# Mutating an antibody Fv against an NTF2 family protein

The binder covered a surface made of a helix, the strands beside it and a short acidic loop, where charged side chains lay next to a hydrophobic patch. The target was a nuclear transport factor 2 (NTF2) family protein from Actinomycetes. Every structure and binding outcome here was computed, and none was measured.

Target sequence: MATSTPTARTDIAAALTDLLLTPGLELTEAVERHFAPDYRQRTDGRWDDRDEFMAHIAHLRTIVAGGSVQVLDEVAQGDRYADRHIIDVAKTDGSTVRTEVYLFGEFAPDGRFRRIEEATLMIEGADADRNLGSAR

Starting Fv: VH: EVQLQQSGPELVRPGASMKISCKASGYTFTFFNMNWVKQSHGKNLEWIGLIRPYSDKTSYNQKFKGKATLTVDKSSSTAYMELLSLTSEDSAVYYCARDDWDYWVGDASDYWGQGTTLTVSS VL: QAVVTQESALTTSPGETVTLTCRSSTGAITTLDHANWVQEKPDHLFTGLIGGTSIRVPGVPARFSGSLIGDKAALTITGAQTEDEAIYFCALDTDKRWVFGGGTKLTVL

A model of the two together, with the target as the first chain:
Amino acid sequence: MATSTPTARTDIAAALTDLLLTPGLELTEAVERHFAPDYRQRTDGRWDDRDEFMAHIAHLRTIVAGGSVQVLDEVAQGDRYADRHIIDVAKTDGSTVRTEVYLFGEFAPDGRFRRIEEATLMIEGADADRNLGSAR
Amino acid sequence: EVQLQQSGPELVRPGASMKISCKASGYTFTFFNMNWVKQSHGKNLEWIGLIRPYSDKTSYNQKFKGKATLTVDKSSSTAYMELLSLTSEDSAVYYCARDDWDYWVGDASDYWGQGTTLTVSS
Amino acid sequence: QAVVTQESALTTSPGETVTLTCRSSTGAITTLDHANWVQEKPDHLFTGLIGGTSIRVPGVPARFSGSLIGDKAALTITGAQTEDEAIYFCALDTDKRWVFGGGTKLTVL
Repeated sequence: MATSTPTARTDIAAALTDLLLTPGLELTEAVERHFAPDYRQRTDGRWDDRDEFMAHIAHLRTIVAGGSVQVLDEVAQGDRYADRHIIDVAKTDGSTVRTEVYLFGEFAPDGRFRRIEEATLMIEGADADRNLGSAR
Repeated sequence: EVQLQQSGPELVRPGASMKISCKASGYTFTFFNMNWVKQSHGKNLEWIGLIRPYSDKTSYNQKFKGKATLTVDKSSSTAYMELLSLTSEDSAVYYCARDDWDYWVGDASDYWGQGTTLTVSS
Repeated sequence: QAVVTQESALTTSPGETVTLTCRSSTGAITTLDHANWVQEKPDHLFTGLIGGTSIRVPGVPARFSGSLIGDKAALTITGAQTEDEAIYFCALDTDKRWVFGGGTKLTVL
């Protein structure tokens, strides 16, 4: 009767929480849980392979003290995914950053992300020059 | 305090190879990429390539493929550039420069080594 | 390959505002080019000023700011000081491929 098990797709909020907001969770475990072995990411025009992505998250983990993720819009169909979310970060130096993110993604057959392409918009803690694209 | 300390000036013969070192301190070496840059006659800057210490992966300017080889030693936090088959055209000052990337801040070549002068004399 | 063009030289006076520009042969510079500004002082002393178009490197004085103006990247020095006399390079980082401009010699009289 269980000829197939529904493939659980990665929840973007759970993924971001495990990457940056879950003290004590090993980085390799967080990445293995949510991202495929061939994962790659394009952020604001630059591609990271899986190793570069892990290195960047390792760095961010040293400066993030806490925060939250709020998904504002989300659509999925087949292996394709898109969302708009807000990530709020409290840094270890006491400052805060609020970033709005627009992304398109692709799931691997096992439900992990295989690819994400995203654009970021810093809303708070940023100077106005980082909003030049939105002003156009 | 972030510092990038490069090996000293070199005088070499044409056809030789040489290796320039760049010792990083004051930060976690594997969190940042390392660029290598050539400055000819004290003016033009040319990007040679980039190495990712986390994975040892490299990206080269096509012009320098076959001329330069980039490596790292994670245990000593040191980046290396080897230049092969030297000619007088390779005489220049060479720099390492840290590439500061994170998701909410664009990257910058924020800290530079002091430069290594290479003179290739016939 | 892209050619990145800067003014060869500019002259300003202490207290004045000066803007250096950076143009790409391939089209308008956008935030996807992650424009960098780097200062070279005598004895090959390079320091990063701006990355990601407008992000000041920690410790860089607030008088330095980066922006996009029309199709160019711009470095603005608001209230120039005599120690700002230097060569300023623009660099574009498009998908981890870097291209440097020819540099602008800024003279502060």

Binder residues are marked HC (heavy chain) or LC (light chain) and numbered sequentially along each chain, without an antibody numbering scheme. At the start, HC loops H1 and H2 lay along the target's helix, H3 reached between helix and strands, and the LC met the target from D44 to D48. Each step mutated the working design, meaning the best so far, and was compared with it.

## Step 1: HC S55→D

The predicted binding call for HC S55→D was a large loss. The serine, in loop H2, had only grazed target D51, and the mutant gave no reliable pose. An added carboxylate was probably repelled by that aspartate. The starting Fv remained the working design.

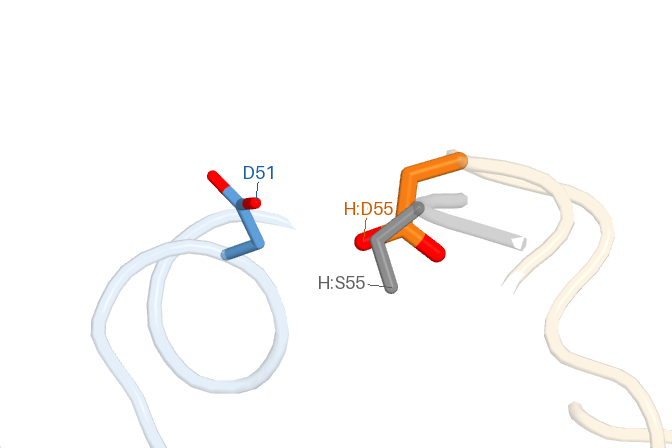
HC S55→D near target D51, with the old side chain gray, the new one orange and target residues blue. The close-ups each come from a single predicted structure, whose polar contacts are dashed; the text counts only contacts that most of the models share.

## Step 2: HC N33→D + HC Y54→W

With HC N33→D + HC Y54→W, predicted affinity decreased sharply. HC N33 had made no lasting target contact, while HC Y54 had rested on target D51, M54 and A55. The variant could not be placed confidently, leaving it unclear whether the new charge or the larger ring was responsible. Neither was kept.

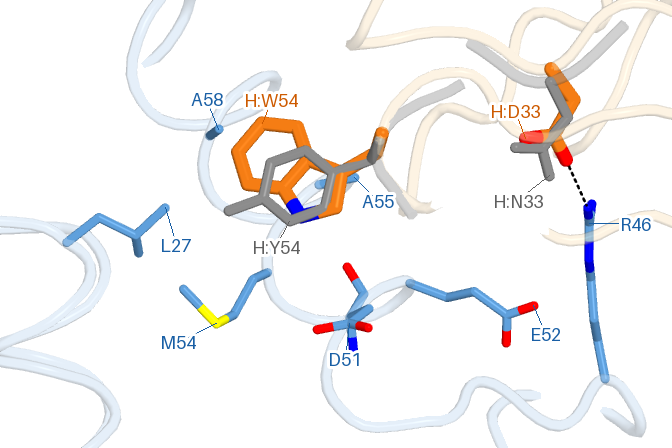
HC N33→D + HC Y54→W, with target residues including D51, M54 and A55.

## Step 3: LC S54→K + LC D93→S

Through LC S54→K + LC D93→S, modelled affinity fell steeply. LC S54 had only brushed target D129, but LC D93 had formed a salt bridge with target R46. No dependable pose emerged. Removing the arginine's charge partner was a plausible cause, although the lysine could have contributed. Both were discarded.

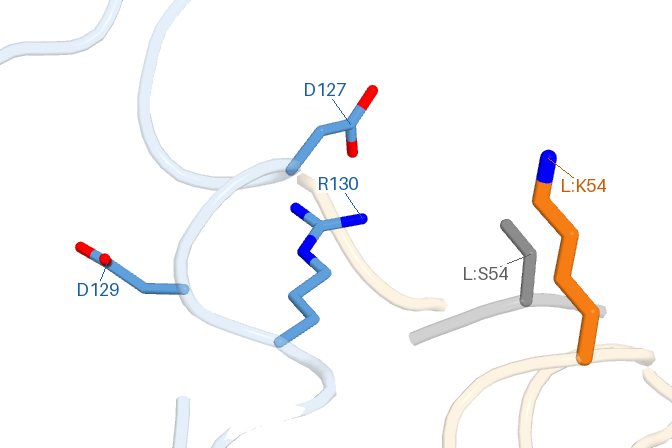
LC S54→K near target D127, D129 and R130.

## Step 4: HC F32→L + LC K96→H

With HC F32→L + LC K96→H, the modelled association seemed to improve. HC L32 lay against target H59, as the phenylalanine had. LC H96 gave up the lysine's salt bridges to target D48 and E52, but kept the hydrogen bond to the W47 backbone, hydrogen-bonded to D48 and packed against R46. A mostly neutral ring may suit the arginine's surroundings better than another positive charge, though the gain belonged to the pair. Both entered the working design.

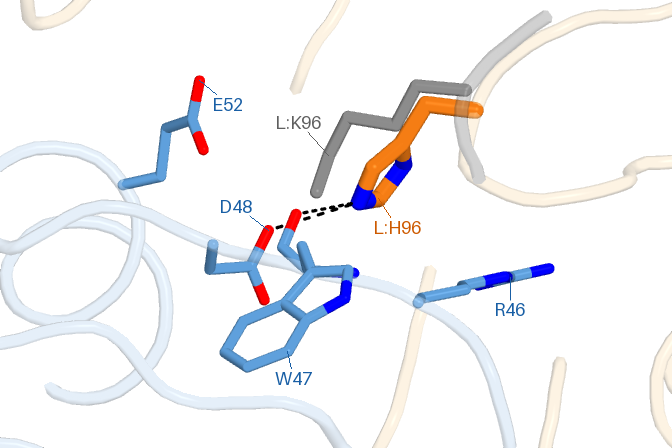
LC K96→H among target R46, W47, D48 and E52.

## Step 5: HC Y103→W + LC D95→S

For HC Y103→W + LC D95→S, binding was expected to drop far below that of the working design. The tyrosine, in loop H3, had leaned on target L60. Tryptophan also reached L20, V64, V89 and V97 and hydrogen-bonded to T99. However, LC S95 lost the aspartate's hydrogen bond to the target W47 backbone, the pose moved, and HC Y54 left target D51. The wider hydrophobic contact apparently did not offset these changes, and neither mutation was retained.

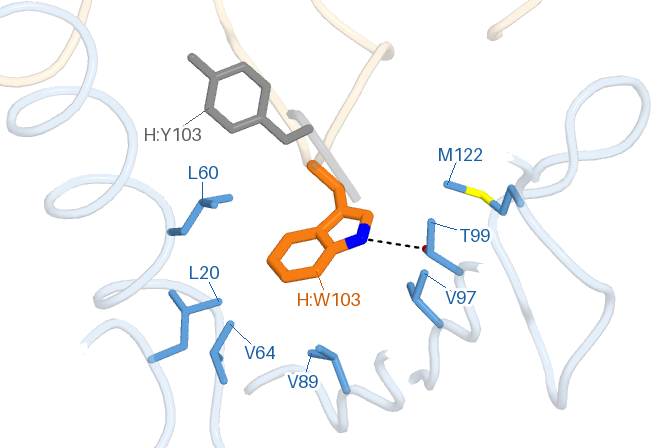
HC Y103→W with target residues including L20, L60, V89 and T99.

## Step 6: HC K57→N + LC H96→K

The HC K57→N + LC H96→K variant was judged much worse in predicted binding. Asparagine could not maintain the salt bridge from HC K57 to target D49. The restored LC K96 paired with target D48 and E52 again but lacked the histidine's packing on R46, and LC D95 lost its bond to the target W47 backbone. Either mutation could have been costly, and both were dropped.

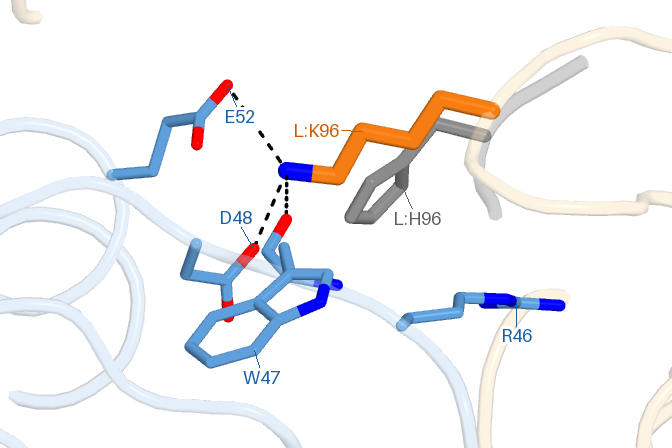
LC H96→K beside target R46, W47, D48 and E52.

## Step 7: HC F31→Y + LC T31→A

The computed binding call for HC F31→Y + LC T31→A was a gain. The tyrosine covered the same helix residues as the phenylalanine, target A58, H59 and T62. LC position 31 had no stable contact before or after. Elsewhere, LC R56 gained a hydrogen bond to the target D129 backbone. The mutated residues' own contacts did not explain the improvement. Both were carried forward.

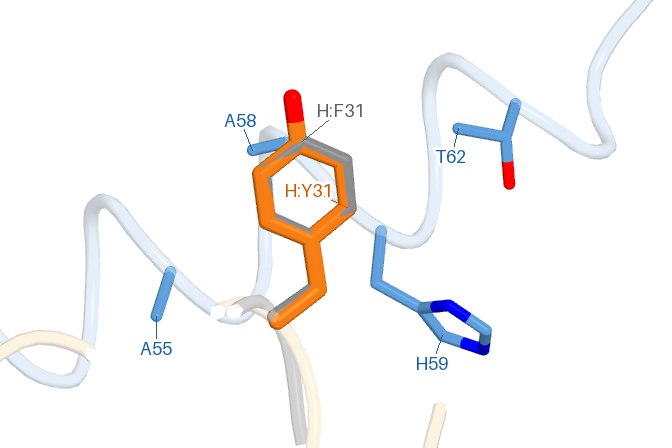
HC F31→Y by target A55, A58, H59 and T62.

## Step 8: HC Y31→F + HC S55→N

With HC Y31→F + HC S55→N, predicted affinity decreased. The ring at HC position 31 kept its partners. HC N55 packed against target D51, as the serine by then did, and added a hydrogen bond to it, while the bond from LC R56 to target D129 disappeared. The result was compatible with a preference for tyrosine, but the asparagine may equally have been the cause. The working design stood.

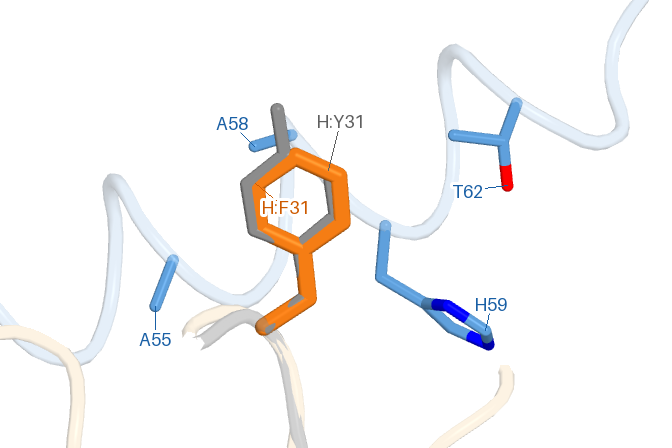
HC Y31→F by target A55, A58, H59 and T62.

## Step 9: LC I55→P

After LC I55→P, modelled affinity held about steady. Proline lost the isoleucine's contact with target R130, and LC R56 released the target D129 backbone. HC W104 gained contact with target K91, while HC Y103 lost T43. The contacts of loop L2 therefore seemed dispensable, or at least easily compensated. The proline was not adopted.

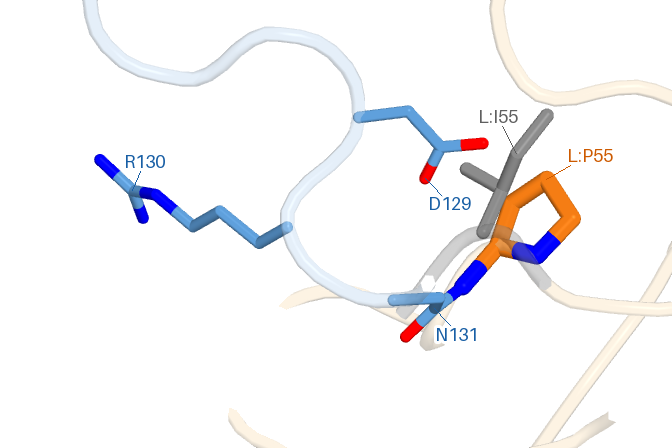
LC I55→P near target D129, R130 and N131.

## Step 10: LC D93→L

With LC D93→L, the predicted association deteriorated badly. Leucine could not form the salt bridge and scarcely reached target R46. The binder shifted and HC D99 paired with the arginine instead, but the helix contacts of HC Y31 with target T62, HC Y54 with M54 and HC S55 with D51 were lost. In line with step 3, this suggested that an acid at LC position 93 held the binder in register. The aspartate stayed.

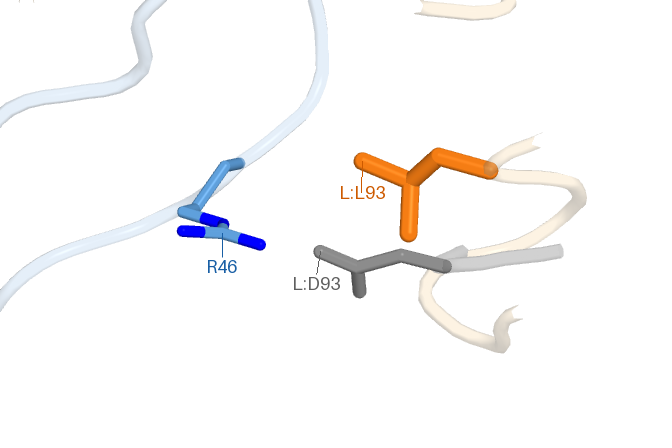
LC D93→L next to target R46.

## Step 11: HC D102→L

For HC D102→L, binding was expected to increase over the working design. The aspartate, in loop H3, had only skimmed target H56, L60 and I63, whereas leucine packed against H56, H59 and L60. The pose adjusted, and HC Y103 gained contacts with target F53 and I57 and a hydrogen bond to D48. HC Y54 left target M54, HC S55 left D51, and HC D100 lost a hydrogen bond to H59. A nonpolar side chain probably suited this helix face because it could be buried without the cost of stripping water from a charge. The leucine joined the working design.

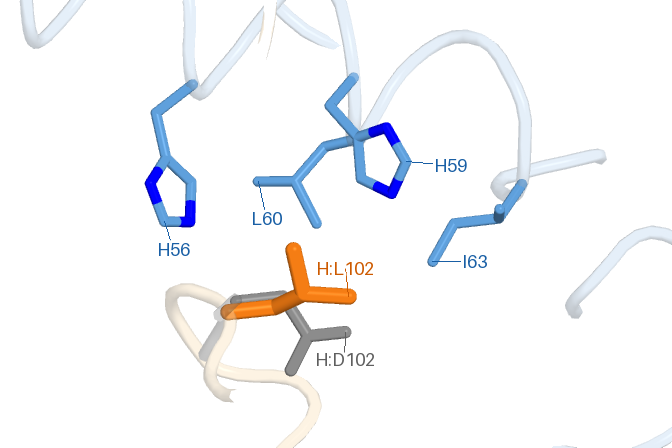
HC D102→L beside target H56, H59, L60 and I63.

## Step 12: LC L32→R

The LC L32→R variant was judged far worse in computed binding. Leucine, in loop L1, had rested on target D44. Arginine touched both D44 and G45 but formed no salt bridge, while HC Y54 and HC S55 regained target M54 and D51. These contacts did not account for so large a loss, though an unpaired charge at the interface might have. The mutation was set aside.

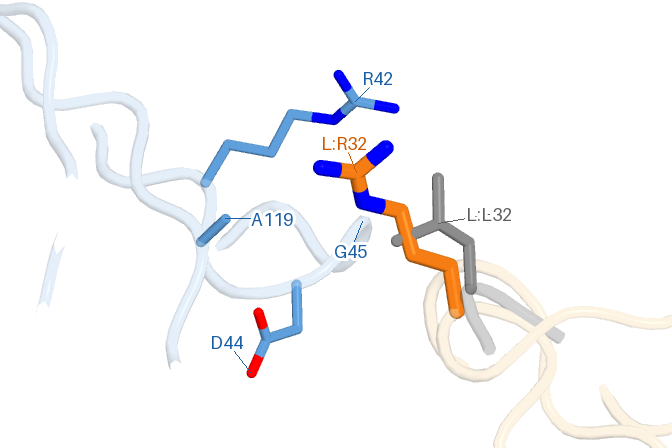
LC L32→R near target R42, D44 and G45.

## Step 13: LC H34→Y + LC H96→K

The predicted binding call for LC H34→Y + LC H96→K was a large loss. The tyrosine kept the histidine's hydrogen bond to the target D44 backbone and added one to the R46 backbone, but no longer packed on D44. The lysine bridged to target D48 and E52, yet brought its positive charge close to R46. The pose moved, separating HC W101 from target R46 and HC Y103 from D48. Repulsion and crowding around the arginine were both possible causes. Both histidines were retained.

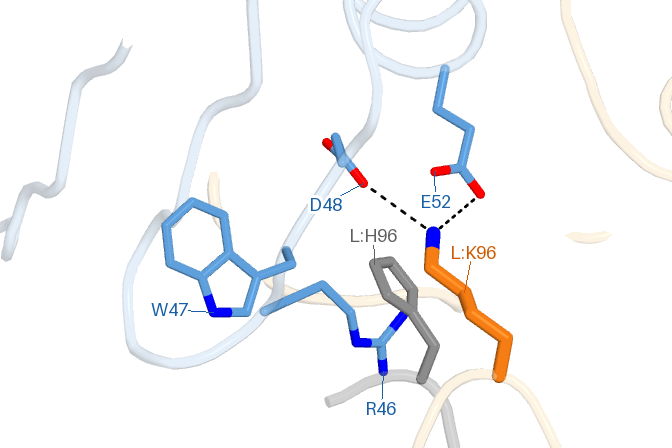
LC H96→K among target R46, W47, D48 and E52.

## Step 14: HC Y103→M

With HC Y103→M, predicted affinity decreased. The tyrosine had packed against target T43, F53, H56, I57 and L60 and hydrogen-bonded to D48. In a shifted pose, methionine kept the backbone bond to H56 but lay against L60, I63, V89 and K91, and HC L102 came away from target H56 and H59. The site appeared to favor a ring of tyrosine's size with a polar tip, which neither methionine nor the earlier tryptophan reproduced. The tyrosine remained.

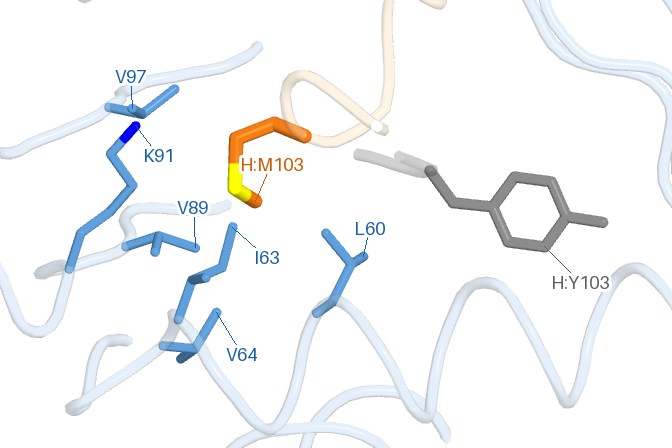
HC Y103→M with target L60, I63, V89 and K91, the old binder laid onto the new pose.

## Step 15: LC H96→F

Through LC H96→F, modelled affinity fell. Phenylalanine still packed against target R46 but had no polar atoms to bond with the W47 backbone or D48. HC Y103 also lost its backbone bond to target H56, and new contacts from HC S55 to target E52 and HC Y103 to Q41 apparently did not compensate. Histidine's value thus seemed to include its hydrogen bonds as well as its ring, and it was kept.

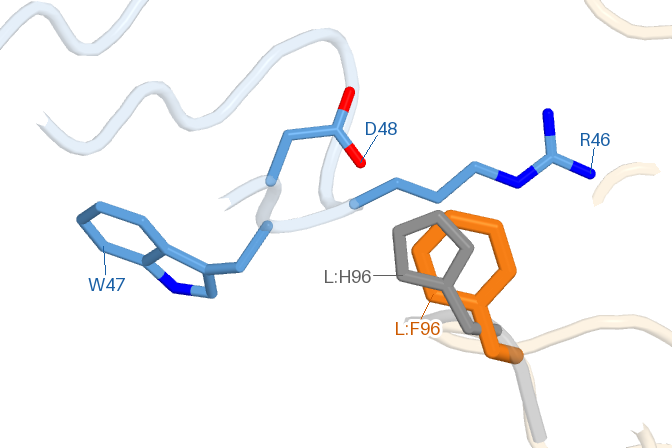
LC H96→F beside target R46, W47 and D48.

## What the target asked of a binder

The best design came from step 11 and carried HC F31→Y + HC F32→L + HC D102→L + LC T31→A + LC K96→H. Its interface was modelled confidently, and it was predicted to bind far better than the starting Fv.

Final Fv: VH: EVQLQQSGPELVRPGASMKISCKASGYTFTYLNMNWVKQSHGKNLEWIGLIRPYSDKTSYNQKFKGKATLTVDKSSSTAYMELLSLTSEDSAVYYCARDDWLYWVGDASDYWGQGTTLTVSS VL: QAVVTQESALTTSPGETVTLTCRSSTGAITALDHANWVQEKPDHLFTGLIGGTSIRVPGVPARFSGSLIGDKAALTITGAQTEDEAIYFCALDTDHRWVFGGGTKLTVL

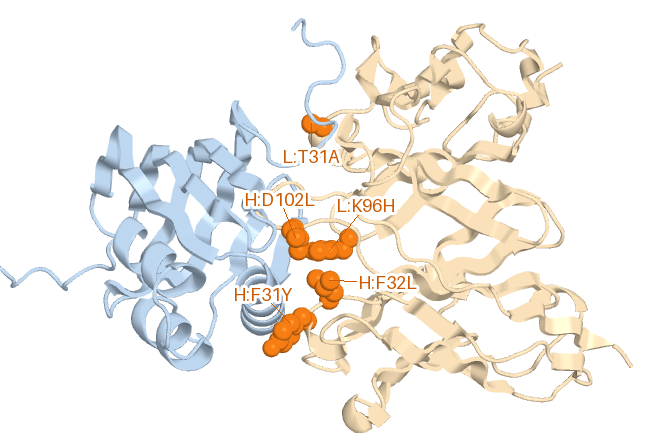
The final complex, with the target pale blue, the binder pale orange and side chains that differ from the start as orange spheres.

The predictions favored a largely nonpolar H3 loop, with leucine at HC 102 against target H56, H59 and L60, and tyrosine at HC 103 reaching F53, I57 and D48. HC W104, never mutated, lay against target L16, L20, I57, L60 and I87. HC Y31 and HC L32 covered the helix around target H59, although their separate contributions were unresolved.

Around target R46, W47 and D48, the predictions favored specific polar partners: an acid at LC 93 and a hydrogen-bonding ring, histidine, at LC 96. LC H34, LC D95 and HC K57 also supplied polar contacts worth preserving, though each was replaced only alongside another mutation.

They disfavored acids at HC 55 and HC 102, arginine at LC 32 and, less certainly, lysine at LC 96. They also disfavored trading the polar groups at LC 93, LC 96 or HC 103 for purely hydrophobic side chains, even when new contacts appeared elsewhere.